User: The target is Tetratricopeptide repeat protein 1 from Agaricomycetes.

Target sequence: MSDTPTSQQPSSPPTQNVEAEHVNIELQDEDLNAVLEIANERKQSGNDAFRSGKWEEALALYEAALNALPRRRGDESNNVNHDVEDDDEDSLDPPTASPPKGKGKGKEEDQDEHGEVVSPEVKALKEKCAQLRSVLNANIGACYVKMGDHKKAVEACTEALKDDPSYIKALERRASSNDILDTWSSLTAAQEDYQKLLSLSTLPASQRPIIARKLQNVKPRVEAAQKRETAEMMDKLKGLGNNILGKFGLSTDNFKFEPNGQGGYSMNFVR

Starting nanobody, numbered sequentially: QVQLQESGGGLVQAGGSLRLSCAASGNTSGLVYMGWYRQAPGKEREFVAAIRLRGSTKYADSVKGRFTISRDNAKNTVYLQMNSLKPEDTAVYYCASLINDYWGQGTQVTVSS

Reply: Every structure and binding effect here is computed rather than measured.

User: Might the nanobody's Lys58Gln, Asp101His mutant be expected to bind the target more poorly?

Reply: No; it is predicted to bind better, and becomes the parent. In CDR2, Lys58 rests against the target's Ile25, which Gln58 only grazes. In CDR3, Asp101 contacts the target's Arg71, whereas His101 lies against its Pro70 and His114. The pose shifts, and the binder's Asn100 gains a backbone hydrogen bond with Arg71. Shedding a negative charge may suit this acidic target, but neither mutation can be credited alone.

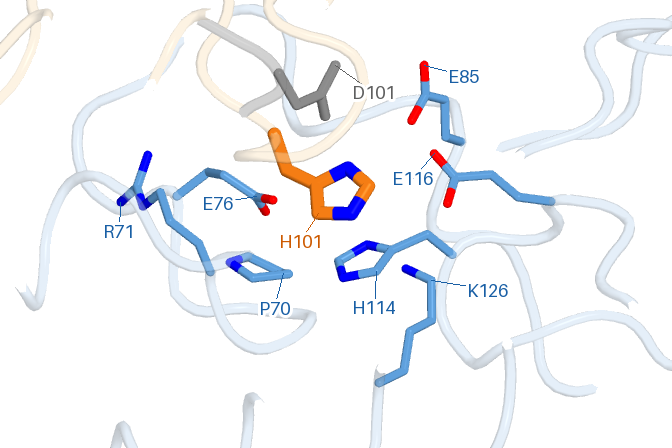
Asp101His near the target's Pro70, Arg71 and His114, with the old side chain gray, the new one orange and target residues blue. Only one of the repeated predictions is pictured each time, with dashes for its possible hydrogen bonds; a bond that most other predictions lack is treated as absent in the text.

User: I'm worried Arg52Asn with Tyr102Trp might wreck binding. Should I be?

Reply: Yes, binding is predicted to worsen greatly, so the parent stays. Arg52 in CDR2 forms salt bridges with the target's Glu30 and Asp31, while Tyr102 in CDR3 hydrogen-bonds to its Asn67 and leans on its Arg71. The mutant has no reliable pose. Losing the charge, the hydroxyl or both could be responsible.

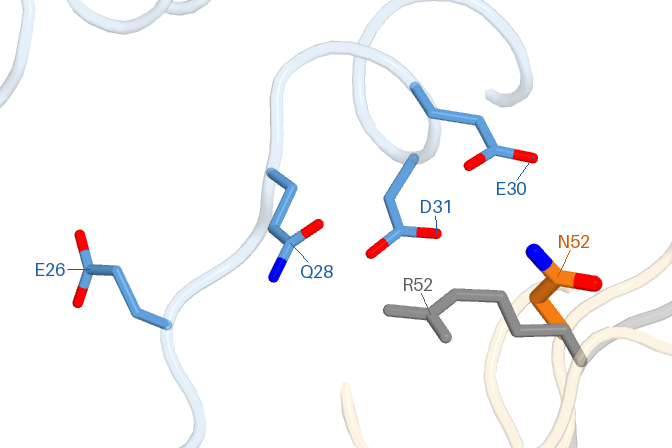
Arg52Asn beside the target's Glu30 and Asp31.

User: If the binder carried Gly30Ser and Ile99Gly, would its predicted binding get stronger?

Reply: No, it should weaken sharply instead, and both are dropped. Gly30 in CDR1 only skims the target's Val35, Ile38 and Ala68, but Ile99 in CDR3 sits against its Leu27, Asp31, Val35 and Pro70. The mutant cannot be placed with confidence. Stripping the side chain from that largely hydrophobic patch is a plausible cause, though serine may contribute.

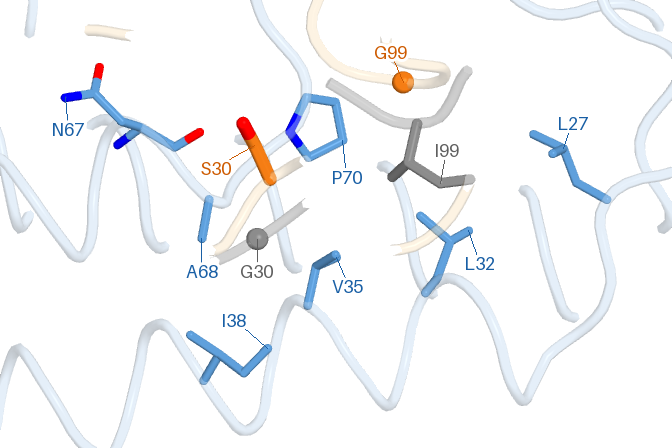
Ile99Gly and Gly30Ser laid onto the parent's pose, near the target's Leu27, Val35, Ile38 and Pro70.

User: Should I expect Asn100Gln to leave binding intact, or change it?

Reply: Change it, for the better, according to the prediction, so this becomes the parent. Both amides at this CDR3 position hydrogen-bond to the backbone of the target's Ala68, but the longer glutamine also nestles against that residue. The added fit may outweigh what the shifted pose gives up: contact between the binder's Ile99 and the target's Leu27, and between the binder's His101 and the target's Pro70.

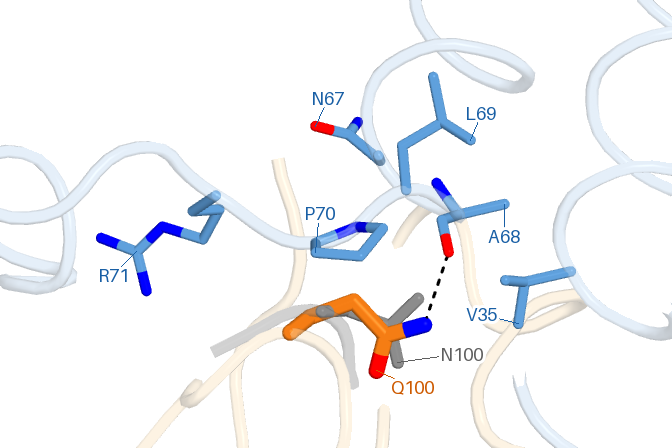
Asn100Gln beside the target's Ala68, Leu69 and Arg71.

User: Would the Arg52Tyr mutant bind less well than the parent?

Reply: Yes, far less well in the prediction, and it is set aside. In this parent, Arg52 lies against the target's Asp31 and forms a salt bridge with it. With tyrosine, no trustworthy pose emerges. A stiff, neutral ring is probably a poor substitute for a flexible positive side chain facing a carboxylate.

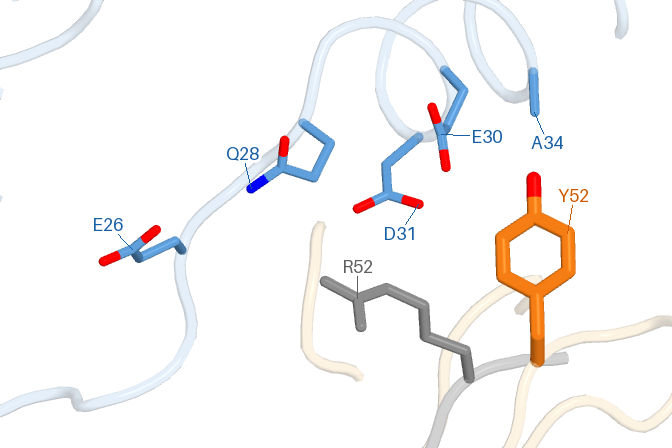
Arg52Tyr near the target's Glu30, Asp31 and Ala34.

User: Might the Arg52Asp mutant be expected to bind more poorly?

Reply: Yes, much poorer binding is expected, so arginine stays. The salt bridge to the target's Asp31 gives way to a negative charge close to that same residue, and the pose moves. Attraction has likely turned into repulsion.

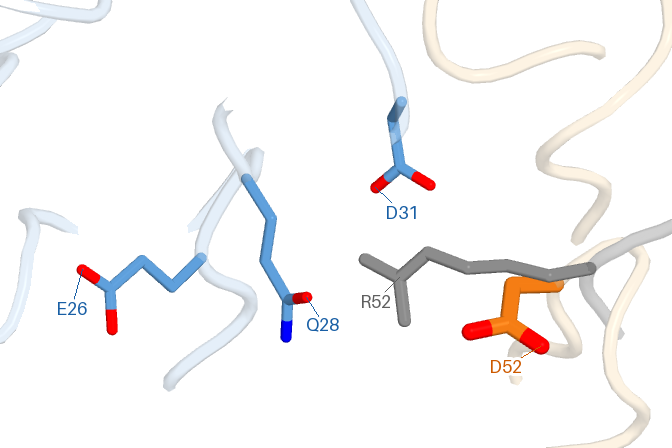
Arg52Asp with the target's Glu26, Gln28 and Asp31.

User: I'm worried Gln58Ser might wreck binding. Should I be?

Reply: No, it seems to leave predicted binding alone, and the parent is unchanged. Gln58 only brushes the target's Asn24 and Ile25, and serine still brushes Ile25 in a shifted pose. Such light contact suggests there is little to lose by shortening this side chain.

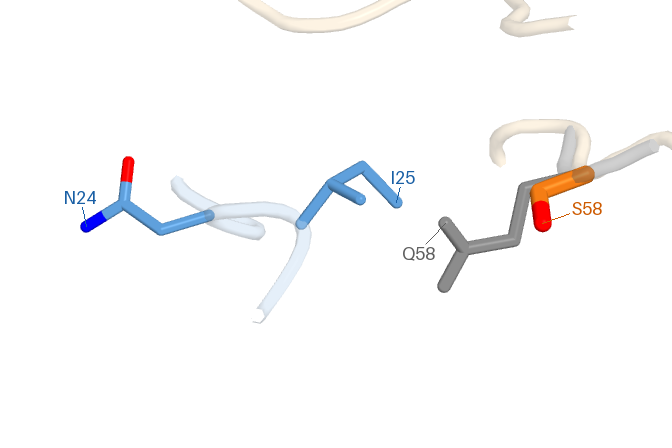
Gln58Ser beside the target's Asn24 and Ile25.

User: If the binder carried Tyr102Glu, would its predicted binding get stronger?

Reply: No, it should weaken instead, so tyrosine is kept. Tyr102 hydrogen-bonds to the side chain and backbone of the target's Asn67 and lies against its Arg71. Glutamate might in principle pair with that arginine, but it hardly reaches it and loses the bonds to Asn67. As the pose moves, the binder's His101 also loses its backbone bond to Arg71. A new contact between framework Glu44 and the target's Val18 apparently does not compensate.

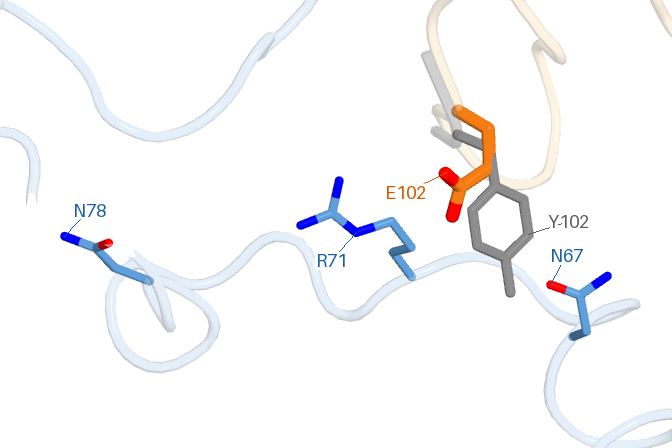
Tyr102Glu near the target's Asn67 and Arg71.

User: Should I expect Tyr102Gly to leave binding intact, or change it?

Reply: Change it, much for the worse, by the prediction, and it is discarded. Glycine gives up the hydrogen bonds to the target's Asn67 and keeps only a glancing contact with its Arg71, although the binder's Gln100 gains a backbone bond to Arg71 in the altered pose. Together with the glutamate result, this suggests that tyrosine's ring and hydroxyl suit the site. Glycine may also loosen the loop.

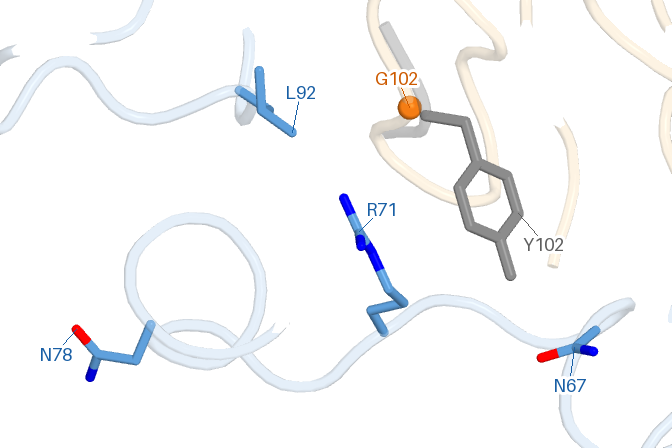
Tyr102Gly with the target's Asn67, Arg71 and Asn78.

User: Would a mutant with Arg52Gln and His101Tyr bind less well than the parent?

Reply: Yes, it is predicted to bind far less well, and neither mutation is kept. Gln52 replaces the salt bridge with hydrogen bonds to the target's Gln28 and Asp31. His101 makes a backbone hydrogen bond to the target's Arg71 and rests on its Glu76, whereas Tyr101, in a shifted pose, only skims its Arg71 and Lys126. Both sites lose an interaction, so the blame cannot be assigned to just one.

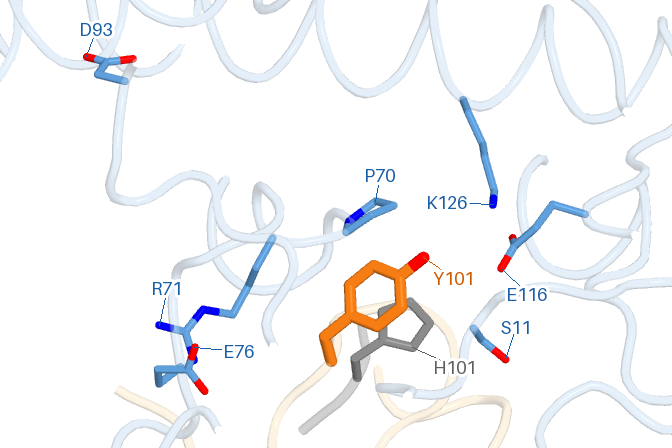
His101Tyr near the target's Arg71, Glu76 and Lys126.

User: Might Arg52Asn on its own be expected to make binding poorer?

Reply: Yes, poorer binding is expected, so the parent stands. Asparagine hydrogen-bonds to the target's Asp31, but cannot form a salt bridge. The pose adjusts, giving the binder's Arg54 a salt bridge with the target's Glu30, and its Gln100 a backbone bond to the target's Arg71. These gains seem not to replace the charge at position 52. The drop is milder than with Tyr102Trp included, although the parents differ.

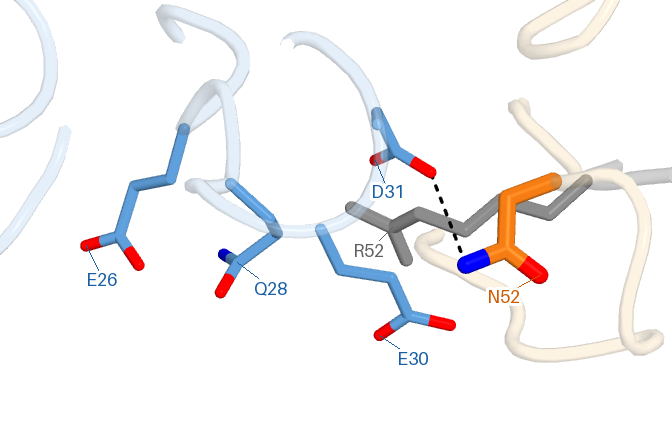
Arg52Asn with the target's Gln28, Glu30 and Asp31.

User: I'm worried His101Asn might wreck binding. Should I be?

Reply: No, predicted binding stays about level, and histidine remains in the parent. Despite a shift in pose, asparagine preserves the backbone hydrogen bond to the target's Arg71 and the contact with its Glu76. It also adds a hydrogen bond to Glu76, with no evident benefit. A modest polar side chain seems to be enough here.

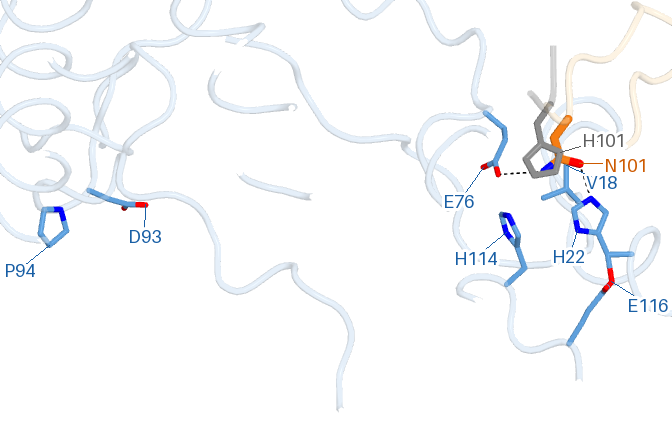
His101Asn near the target's Glu76, His114 and Glu116.

User: If the binder carried Val32Leu, would its predicted binding get stronger?

Reply: Yes, it is expected to get stronger, and this becomes the parent. Val32 in CDR1 makes only faint contact with the target's Asp31, Val35 and Ile38. With some movement of the pose, leucine settles against Ala34, Val35 and Ile38, a nonpolar face of that target helix. Its extra reach probably buries more hydrophobic surface.

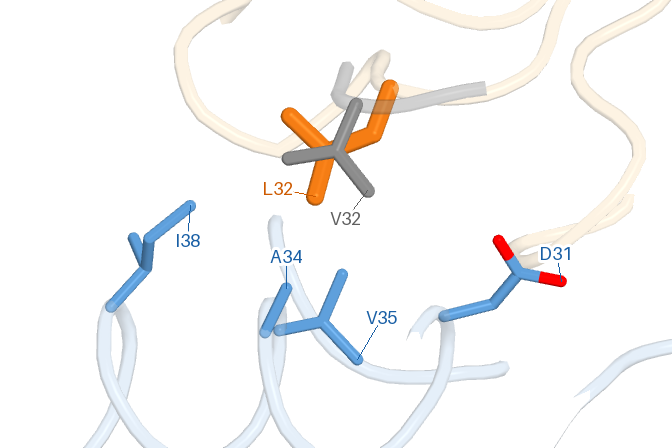
Val32Leu beside the target's Ala34, Val35 and Ile38.

User: Should I expect Leu32Arg with Ile99Met to leave binding intact, or change it?

Reply: Change it, with a large predicted loss, so both are rejected. Arg32 forms salt bridges with the target's Glu30 and Asp31 but abandons its Val35 and Ile38. Met99 keeps contact with the target's Asp31 and Val35, trades Pro70 for Leu27, and makes a backbone bond with Arg71. In the shifted pose, the binder's Gln100 loses its own backbone bond to Arg71, and its Asn27 leaves the target's Ala64 and Asn67. The new salt bridges may not repay the lost packing, though either mutation could be at fault.

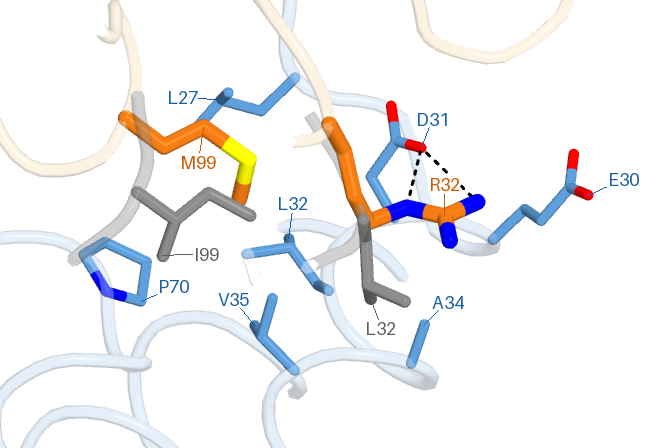
Ile99Met and Leu32Arg near the target's Glu30, Asp31, Val35 and Pro70.

User: Would Arg52Gln alone bind less well than the parent?

Reply: Yes, less well in the prediction, so arginine is retained. The salt bridge to the target's Asp31 becomes a neutral hydrogen bond, and the shifted pose adds a bond between the binder's His101 and the target's His114. As with asparagine, an amide seems only a partial substitute for the positive charge. The larger drop with His101Tyr included hints that the tyrosine also hurts, although that comparison involves a different parent.

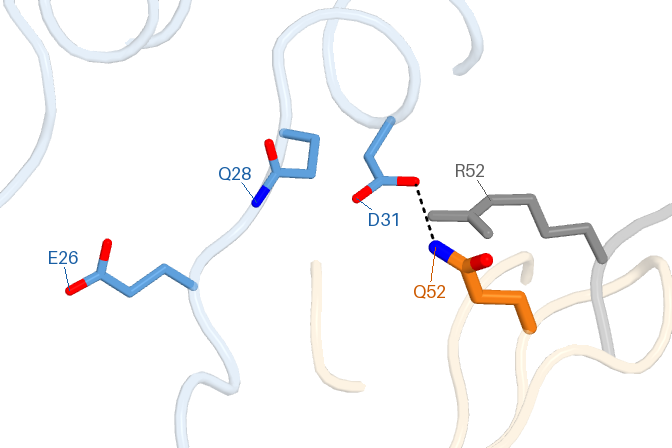
Arg52Gln beside the target's Glu26, Gln28 and Asp31.

User: Which design comes out best overall?

Reply: The one carrying Val32Leu, Lys58Gln, Asn100Gln and Asp101His. It is predicted to bind far better than the starting nanobody, with a confidently modelled interface.

Its sequence is: QVQLQESGGGLVQAGGSLRLSCAASGNTSGLLYMGWYRQAPGKEREFVAAIRLRGSTQYADSVKGRFTISRDNAKNTVYLQMNSLKPEDTAVYYCASLIQHYWGQGTQVTVSS

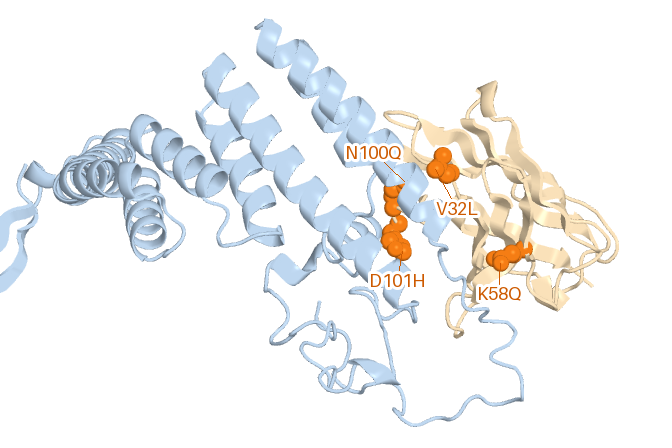
The whole final complex, with the target pale blue, the binder pale orange and the side chains that differ from the start as orange spheres.

User: What does this target want from a binder?

Reply: The predictions favor arginine at binder position 52, facing the target's Asp31, with the binder's Arg54 pairing with Glu30 nearby. They favor leucine at 32 against the target's Ala34, Val35 and Ile38. Ile99 covers the target's Val35 and Pro70 and looks worth keeping, though it is only ever changed alongside another residue. The binder's Tyr33, Phe47 and Leu98 gather around the target's Ile25, but their importance is untested.

Along CDR3, the predictions favor glutamine at 100 for the target's Ala68, histidine or asparagine at 101 with its backbone bonded to the target's Arg71, and tyrosine at 102 for the target's Asn67 and Arg71. Position 58 accepts glutamine or serine. They argue against losing the positive charge at 52, especially to aspartate or tyrosine, and against glutamate or glycine at 102. Less certainly, because these come only in pairs, they disfavor arginine at 32, glycine or methionine at 99 and tyrosine at 101.